A phenylalanine on a helix of the target, a DUF2249 domain-containing protein, marks the binding site, which also takes in a pair of loop prolines and an adjacent aspartate and arginine. The binder is a helical minibinder of 88 residues.

Target sequence: MASHRSVVDRTDAPTDRQRTVLDVRSLGPPEPLQRTLETLAELPDEDVLVQRNDRAPQFLYPKLEDRGYVYETVETDDEVVTVVWRA

Starting binder sequence: GFLSEEEARDFLKQFLRDYGIEDLSEELLRELLREVEEALSPEELREIYEKYKEYREKRRPKSEEERRRRERNFRIFERLVAEYLRRR

Here is the predicted structure of the unmutated complex.
Amino acid sequence: MASHRSVVDRTDAPTDRQRTVLDVRSLGPPEPLQRTLETLAELPDEDVLVQRNDRAPQFLYPKLEDRGYVYETVETDDEVVTVVWRA
Amino acid sequence: GFLSEEEARDFLKQFLRDYGIEDLSEELLRELLREVEEALSPEELREIYEKYKEYREKRRPKSEEERRRRERNFRIFERLVAEYLRRR
């Protein structure tokens, strides 16, 4: 079983910073978006957010861009992981 | 039994409001609805509406087949709306 930790290594995200994992797979819209933005608002600038989802968070991307975040989404057999950080 | 145009417009407006998109003009709502209706049948739109209500009201689907069908249609709808908004 591939872990979400190994997925982060496949992105350009920094690997030497703290990671906060947010699993939104059990939440119904629009809670995944709301919880992700709430978590980012409290996240230290040097930390990395790892969102575990059951689909690509289509509405999240513009909000990340507006807030100056960098992100990558990786699809696996079991989940869709979006990694969010500041350049 | 399908959504009236007014019901569909109100649903779309509420859906977009949940994602923080509140200032979409009536013209854009009509265009978006037209795009959605070209890709999805009236029955599929009704199922998407019912799935949305399930999320908001914590209702349970009648069967696993209904659950999978409604989830599939809802994901298609999310993608269509998101793609339309990115093109504007």
């Amino acid at each position: 079983m591939a872990s979400h930790r190994s997925v982060v290594d496949r992105t350009d995200a920094p690997t030497d910073r703290q990671r906060t994992v947010l699993d939104v797979r059990s939440l119904g819209p629009p809670e995944p978006l709301q919880r992700t933005l709430e978590t980012l608002a409290e996240l230290p600038d040097e930390d990395v957010l790892v969102q575990r989802n059951d689909r690509a968070p289509q509405f999240l991307y513009p909000k990340l861009e507006d807030r100056g975040y960098v992100y990558e989404t990786v699809e696996t057999d079991d989940e869709v992981v979006t990694v969010v950080w500041r350049a | 039994g399908f959504l009236s145009e007014e019901e569909a417009r109100d649903f779309l407006k509420q859906f977009l409001r949940d994602y923080g998109i509140e200032d979409l003009s009536e013209e854009l709502l009509r265009e978006l609805l037209r795009e959605v209706e070209e890709a999805l049948s009236p029955e599929e739109l009704r199922e998407i509406y019912e799935k949305y209500k399930e999320y908001r009201e914590k209702r349970r689907p009648k069967s696993e087949e209904e659950r999978r069908r409604r989830e599939r249609n809802f994901r298609i709808f999310e993608r269509l709306v998101a793609e339309y908004l990115r093109r504007r």

All structures and binding outcomes here are predictions from modeled interfaces, not measurements. Each round makes substitutions in the current lead, initially the starting design.

## Round 1: Arg86Glu

Arg86Glu, in binder helix 4, is computed to be unfavorable. The arginine hydrogen bonds to target Gln58, whereas the variant cannot be placed reliably on the target. Glutamate is shorter and cannot donate a hydrogen bond, so it may fail to keep that link.

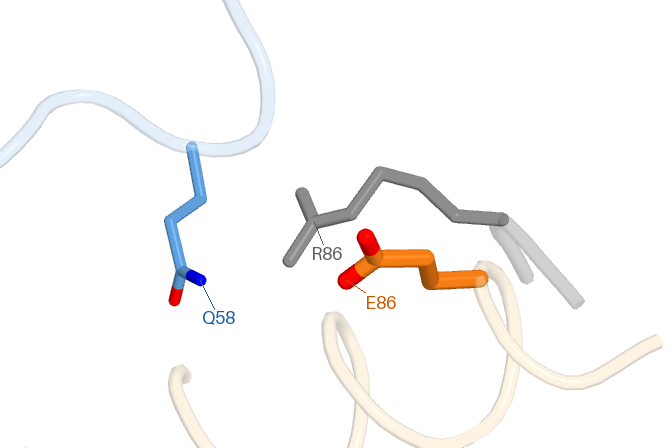
Arg86Glu beside target Gln58, with the old side chain in gray, the new one in orange and the target in blue. Dashes in these pictures mark polar contacts in a single prediction; a bond that most other predictions lack is treated as absent in the text.

## Round 2: Tyr19Trp

With Tyr19Trp in helix 1, predicted binding is greatly reduced. The tyrosine lies against target Pro30, Leu33 and Phe59 and makes a backbone hydrogen bond to target Lys63. No dependable complex emerges with tryptophan, whose larger ring system may not fit this nonpolar patch.

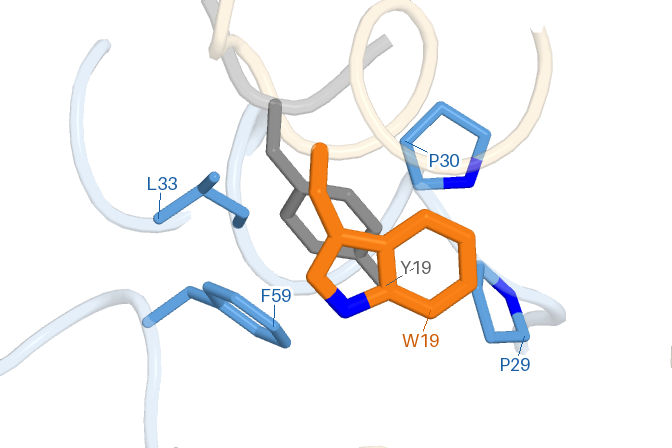
Tyr19Trp with target Pro29, Pro30, Leu33 and Phe59.

## Round 3: Gly20Asn + Phe74Tyr + Leu85Phe

The Gly20Asn + Phe74Tyr + Leu85Phe variant is expected to be a much weaker binder. In the current lead, loop residue Gly20 grazes target Lys63, while in helix 4 Phe74 rests on target Pro29 and Leu85 just reaches target Phe59. The variant's placement is uncertain. A strained loop, a buried hydroxyl or extra bulk could each be responsible.

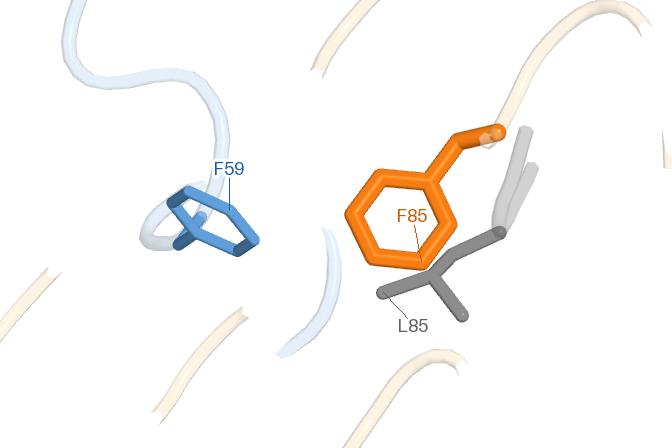
Leu85Phe near target Phe59, overlaid on the current lead's pose.

## Round 4: Tyr19Phe + Arg75Phe + Glu78Pro

Tyr19Phe + Arg75Phe + Glu78Pro gives far lower predicted affinity. Binder Tyr19 loses its hydroxyl, and helix 4 loses the charges that pair Arg75 with target Asp54 and Glu78 with target Arg55. Proline also tends to break helices. The model settles on no clear binding mode, and these effects cannot be separated.

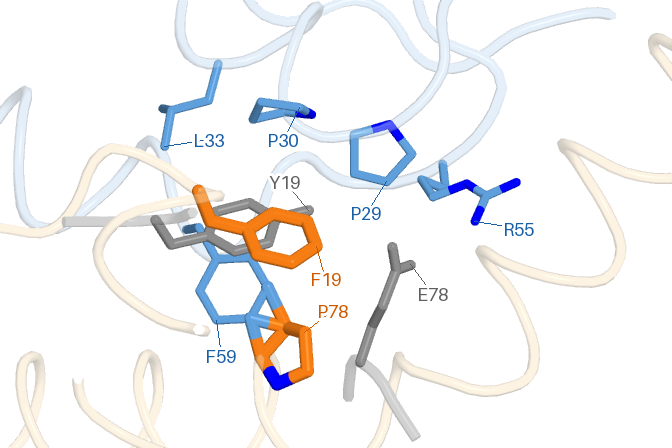
Tyr19Phe + Glu78Pro with target Pro29, Pro30, Leu33, Arg55 and Phe59.

## Round 5: Tyr19Trp + Phe74Asp + Glu78Lys

Tyr19Trp + Phe74Asp + Glu78Lys is computed to be strongly unfavorable. A carboxylate replaces the ring covering target Pro29, and a positive side chain replaces the acidic partner of target Arg55. Both seem poorly matched, although the new contacts are unresolved and Tyr19Trp alone already carries a large penalty.

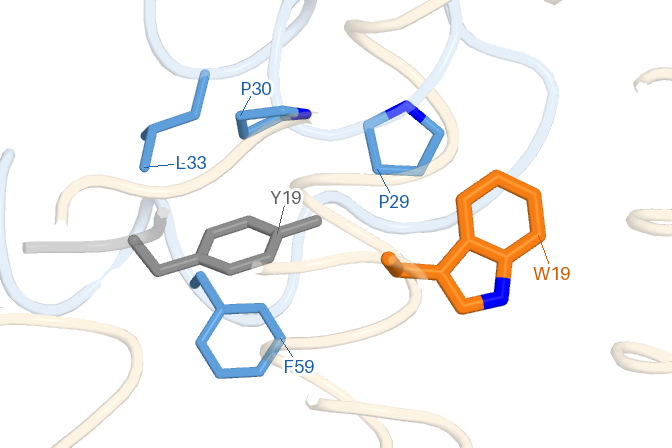
Tyr19Trp overlaid on the current lead's pose, with target Pro29, Pro30, Leu33 and Phe59.

## Round 6: Phe15Val + Tyr55Ile + Ala82Trp

For Phe15Val + Tyr55Ile + Ala82Trp, predicted binding is sharply reduced. Binder Phe15 in helix 1 meets target Phe59, Tyr55 in helix 3 covers target Gly28 and Pro29, and Ala82 in helix 4 sits against target Gln58 and Phe59. The variant has no trustworthy placement. Its branched side chains may leave gaps where the rings were, while tryptophan may crowd the alanine's space.

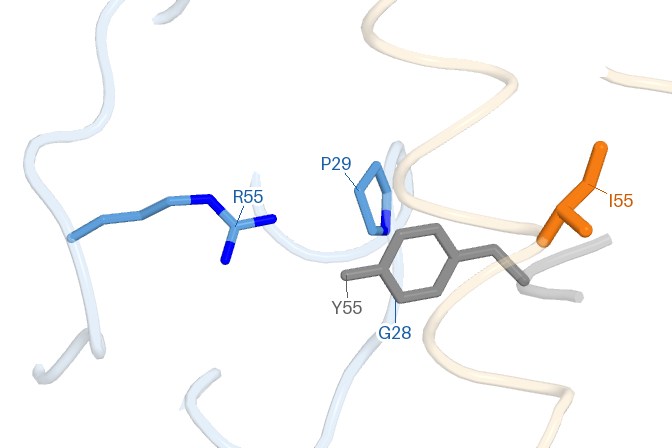
Tyr55Ile near target Gly28, Pro29 and Arg55, superimposed on the current lead.

## Round 7: Glu78Asp

Glu78Asp yields a much poorer predicted binder. The helix 4 glutamate forms a salt bridge with target Arg55, and with aspartate the complex is no longer well defined. Since the charge is kept and the side chain is one methylene shorter, reach probably matters, though aspartate's lower helix propensity may contribute.

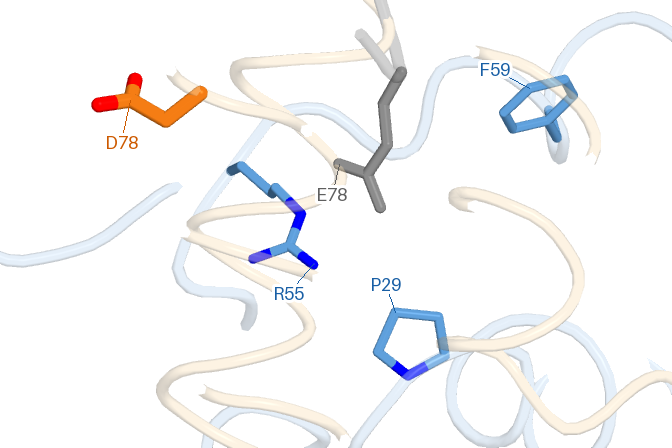
Glu78Asp in the current lead's pose, with target Pro29, Arg55 and Phe59.

## Round 8: Tyr55Met

With Tyr55Met, predicted affinity is lower. The binder's tyrosine lies over target Gly28 and Pro29, a stretch of loop well suited to a flat ring. Methionine is hydrophobic but flexible and may cover that surface less well, although its own contacts cannot be assigned.

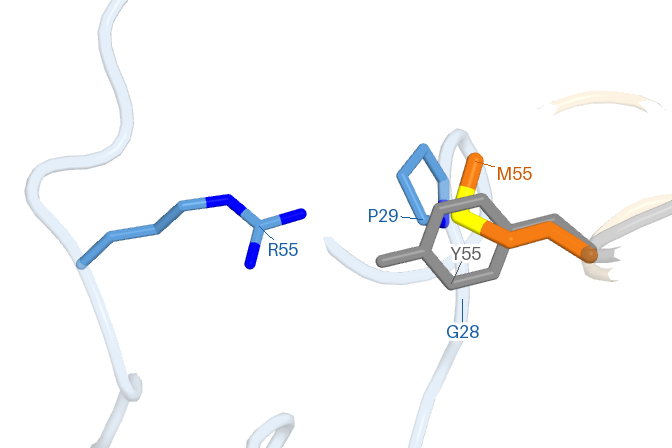
Tyr55Met superimposed on the current lead, beside target Gly28, Pro29 and Arg55.

## Round 9: Glu78Arg

Glu78Arg is computed to be highly unfavorable. It turns the salt-bridge partner of target Arg55 into a like charge, and no reliable arrangement is found. Repulsion is plausible, but the aspartate result suggests that simply losing glutamate's fit is costly.

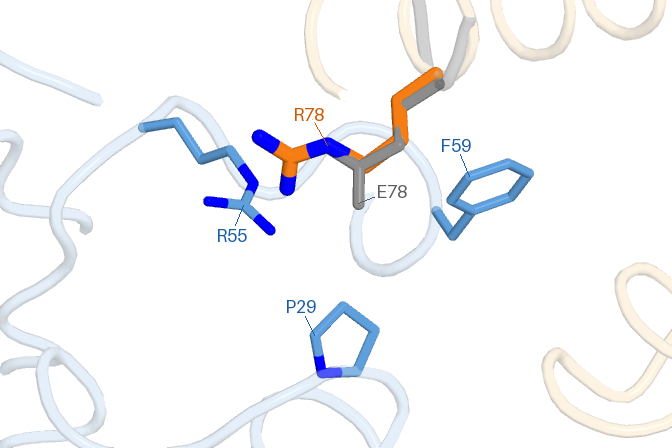
Glu78Arg with target Pro29, Arg55 and Phe59, shown in the current lead's pose.

## Round 10: Phe74Leu

The Phe74Leu variant is expected to be a far weaker binder. Binder Phe74 contacts target Pro29, and aromatic faces generally pair well with proline rings. Leucine leaves the docking ambiguous, suggesting that hydrophobicity alone is insufficient here. The starting design remains the current lead.

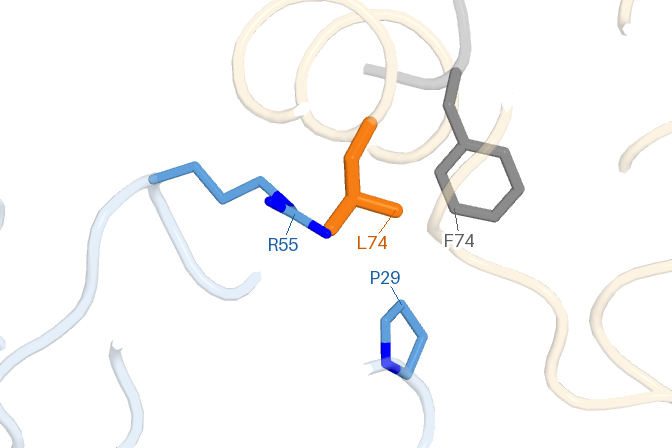
Phe74Leu near target Pro29 and Arg55, overlaid on the current lead.

## Round 11: Arg67His + Glu71Arg + Arg75Glu

With Arg67His + Glu71Arg + Arg75Glu, all in helix 4, predicted binding is greatly improved. Beforehand, binder Glu71 forms a salt bridge with target Arg55 but sits near the like charge of target Asp54. Binder Arg75 has the mirror problem, pairing with Asp54 while lying against Arg55.

After the exchange, binder Arg71 rests on target Asp54 and hydrogen bonds to its backbone. Binder Glu75 lies against target Arg55 and Ala56 and hydrogen bonds to the Ala56 backbone. Binder His67 brushes Asp54, where Arg67 had no lasting contact, and binder Tyr55 gains hydrogen bonds to target Asp54 and Arg55.

Relief of like-charge repulsion is a likely explanation, though no single substitution can be credited. All three are carried forward in the new lead.

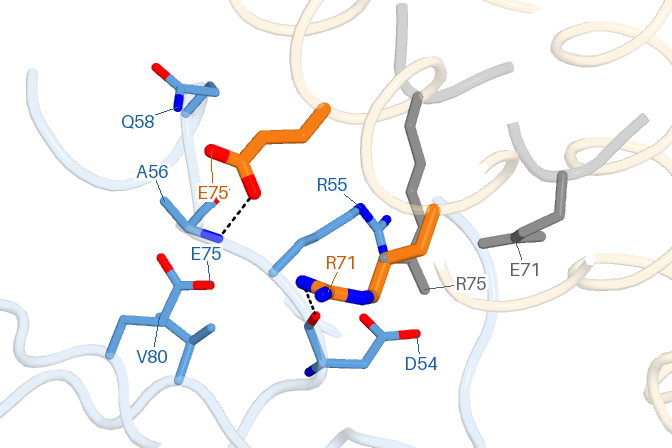
Binder Glu71Arg + Arg75Glu with target residues including Asp54, Arg55, Ala56 and Gln58.

## Round 12: Tyr55Phe + Lys58Ser + Val81Trp

Tyr55Phe + Lys58Ser + Val81Trp makes a far poorer predicted binder. Binder Tyr55 loses the hydroxyl available for bonding to target Asp54 and Arg55, and loop residue Lys58, in slight contact with target Ser26 and Glu31, is shortened. Tryptophan may also be too large where binder Val81 meets target Phe59. Without a credible model of the complex, the cause stays open.

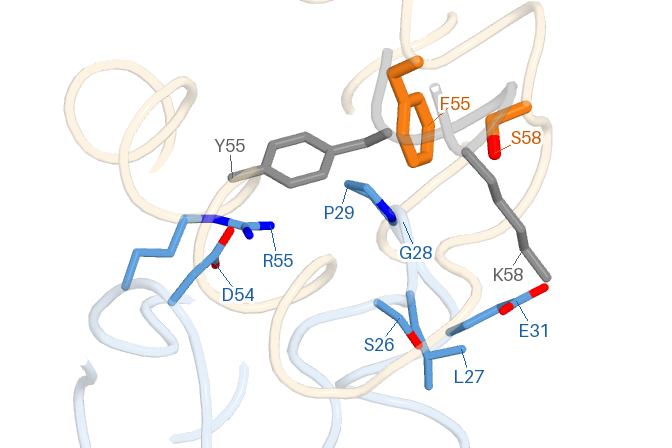
Tyr55Phe + Lys58Ser in the current lead's pose, near target Ser26, Gly28, Pro29, Glu31, Asp54 and Arg55.

## Round 13: Tyr19Leu + Tyr55His + Glu75Lys

For Tyr19Leu + Tyr55His + Glu75Lys, predicted affinity is much lower. Both binder tyrosines contact the target's proline loop, and smaller replacements may cover it incompletely. Lysine also returns a positive charge to the position beside target Arg55. Any of these could explain why the variant finds no settled orientation.

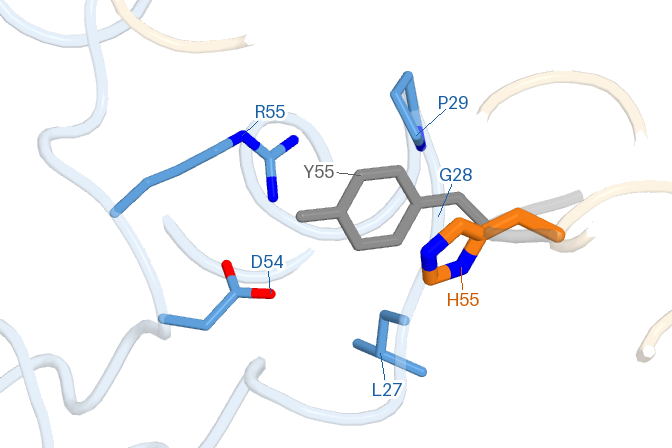
Tyr55His overlaid on the current lead, with target Leu27, Gly28, Pro29, Asp54 and Arg55.

## Round 14: Glu78Asp + Ala82Tyr + Arg86Trp

Glu78Asp + Ala82Tyr + Arg86Trp is computed to be very unfavorable. Binder Glu78 now lies along target Gln58 and Phe59 as well as pairing with Arg55. Binder Ala82 also adjoins Gln58 and Phe59, while Arg86 only skims target Pro62 and Glu65. The variant's contacts are uncertain. Glu78Asp, costly alone in the starting design, may suffice to explain the loss, with the bulky rings possibly adding to it.

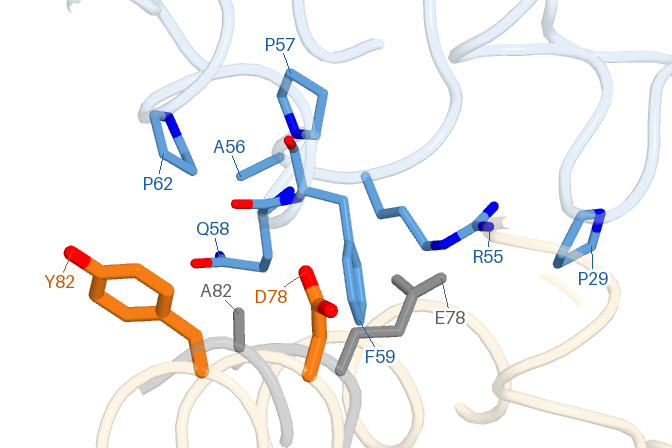
Glu78Asp + Ala82Tyr superimposed on the current lead, near target Arg55, Gln58, Phe59 and Pro62.

## Round 15: Tyr55Trp + Arg71Glu + Glu75Arg

With Tyr55Trp + Arg71Glu + Glu75Arg, predicted binding is heavily reduced. Binder positions 71 and 75 revert to their starting residues: Glu71 scarcely reaches target Arg55, and Arg75 again pairs with target Asp54 while close to the like charge of Arg55. Binder Trp55 still covers target Gly28 and Pro29 but lacks the tyrosine's hydrogen bonds.

The binder shifts, and its Tyr19 and Gly20 gain backbone hydrogen bonds to target Lys63. Its Phe74 and Glu78 lose packing against target Arg55, and Glu78 also leaves target Gln58. This fits the charge interpretation of round 11, although tryptophan may share the blame.

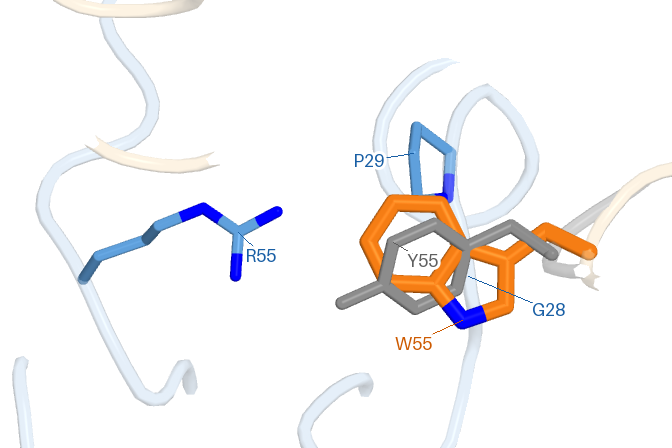
Tyr55Trp with target Gly28, Pro29 and Arg55, with the earlier binder overlaid on the variant's pose.

## Round 16: Phe15Thr

Phe15Thr is expected to give a much weaker binder. The helix 1 phenylalanine sits against target Phe59, and the threonine variant cannot be positioned with confidence. A small, polar side chain probably cannot replace that contact between rings, and it may also weaken the helix.

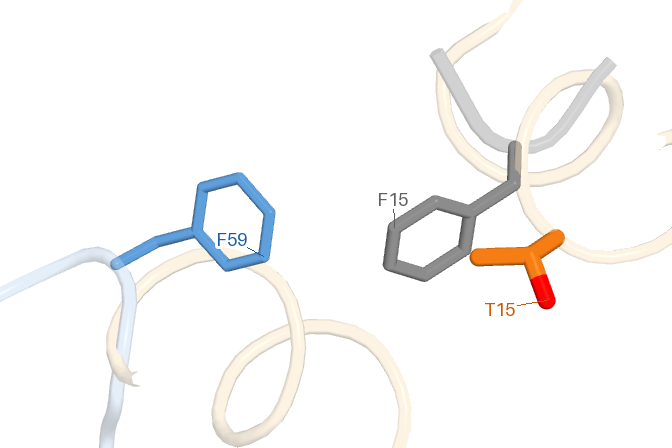
Phe15Thr beside target Phe59, shown in the current lead's pose.

## Round 17: Tyr84Phe

After Tyr84Phe in helix 4, predicted affinity is far lower. Binder Tyr84 has no consistent contact with the target, yet removing its hydroxyl leaves the complex poorly defined. The interface contacts do not explain this result.

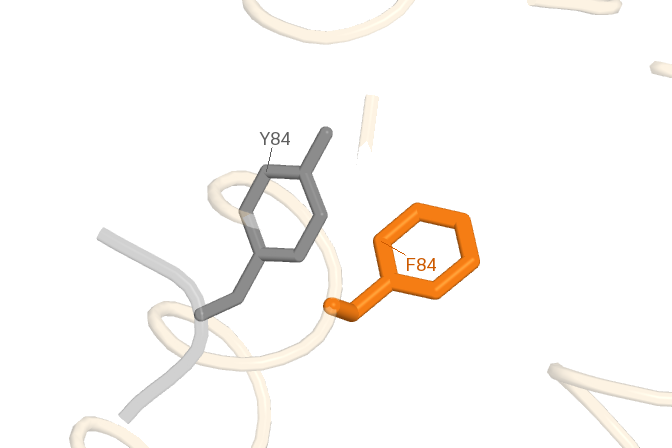
Tyr84Phe overlaid on the current lead, with no target residue close enough to draw.

## Round 18: Lys51Ala

Lys51Ala, in helix 3, gives a better predicted binder. Neither side chain makes a persistent target contact, so the effect appears indirect. Neighboring binder Tyr52 gains packing against target Pro29 and Pro30. Binder Tyr19 regains its backbone hydrogen bond to target Lys63 while leaving Pro29, and binder Tyr55 loses its hydrogen bonds to target Asp54 and Arg55.

Alanine favors helices and may help helix 3 settle against the proline loop. The Tyr55 hydrogen bonds appear dispensable in this arrangement. Lys51Ala is carried forward.

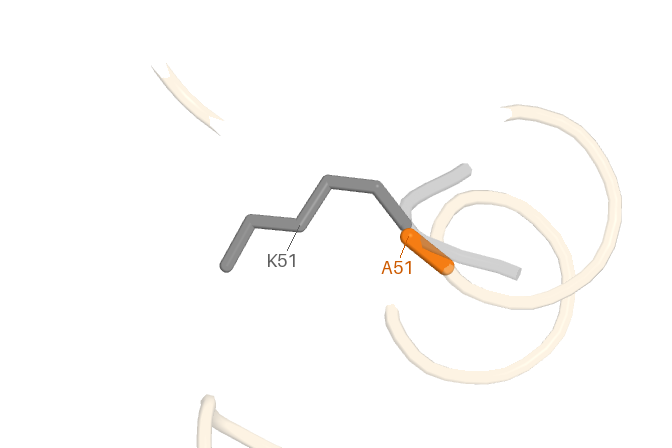
Lys51Ala, with the earlier binder overlaid on the variant's pose and no target residue near enough to show.

## Round 19: Phe15Ile + Glu75Asp + Arg79Ser

Phe15Ile + Glu75Asp + Arg79Ser is computed to be strongly unfavorable. In the current lead, Phe15 meets target Phe59, Glu75 lies along target Arg55, and Arg79 in helix 4 lightly touches target Gln58. No convincing complex results. Loss of the ring and shortening of the acid are both plausible causes, but neither is isolated here.

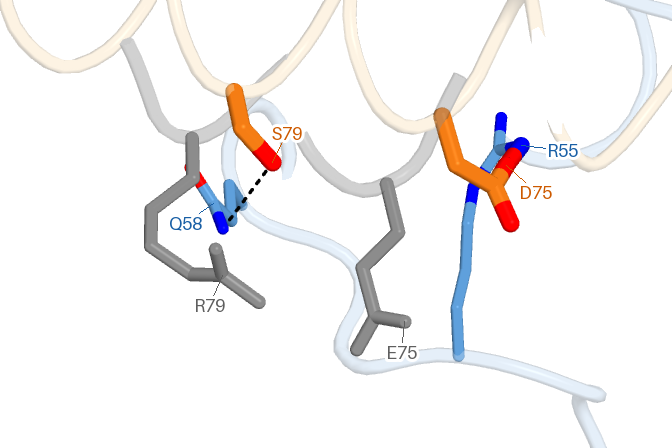
Glu75Asp + Arg79Ser with target Arg55 and Gln58.

## What the predictions favor

The best design overall carries Lys51Ala + Arg67His + Glu71Arg + Arg75Glu. It is expected to be a much stronger binder than the starting design, and its interface is modeled with confidence.

Final binder sequence: GFLSEEEARDFLKQFLRDYGIEDLSEELLRELLREVEEALSPEELREIYEAYKEYREKRRPKSEEEHRRRRRNFEIFERLVAEYLRRR

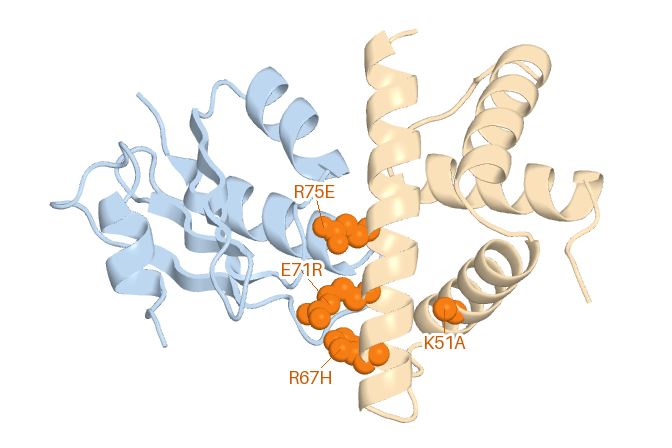
The final complex, with the target in pale blue, the binder in pale orange and side chains that differ from the start as orange spheres.

The predictions favor aromatic coverage of the target's nonpolar surface. Binder Phe15 and Tyr19 meet target Phe59, with Tyr19 extending to Pro30 and Leu33, while binder Tyr52, Tyr55 and Phe74 gather around target Pro29. The binder's compact Val81 and Ala82 fit against target Phe59 and Gln58, respectively. Binder Asp18 rests on target Pro30, and binder Lys58 forms a salt bridge with target Glu31.

Opposite target Asp54 and Arg55, the preferred binder pattern is arginine at 71 with glutamate at 75, plus a glutamate at 78 long enough to pair with Arg55.

The predictions argue against shortening or reversing that acid, replacing the rings at binder positions 15, 55 or 74 with nonaromatic side chains, enlarging Tyr19 to tryptophan, and removing the Tyr84 hydroxyl. Positive charge at 75 and large rings at 81 or 82 also look best avoided, though that evidence comes only from combined substitutions.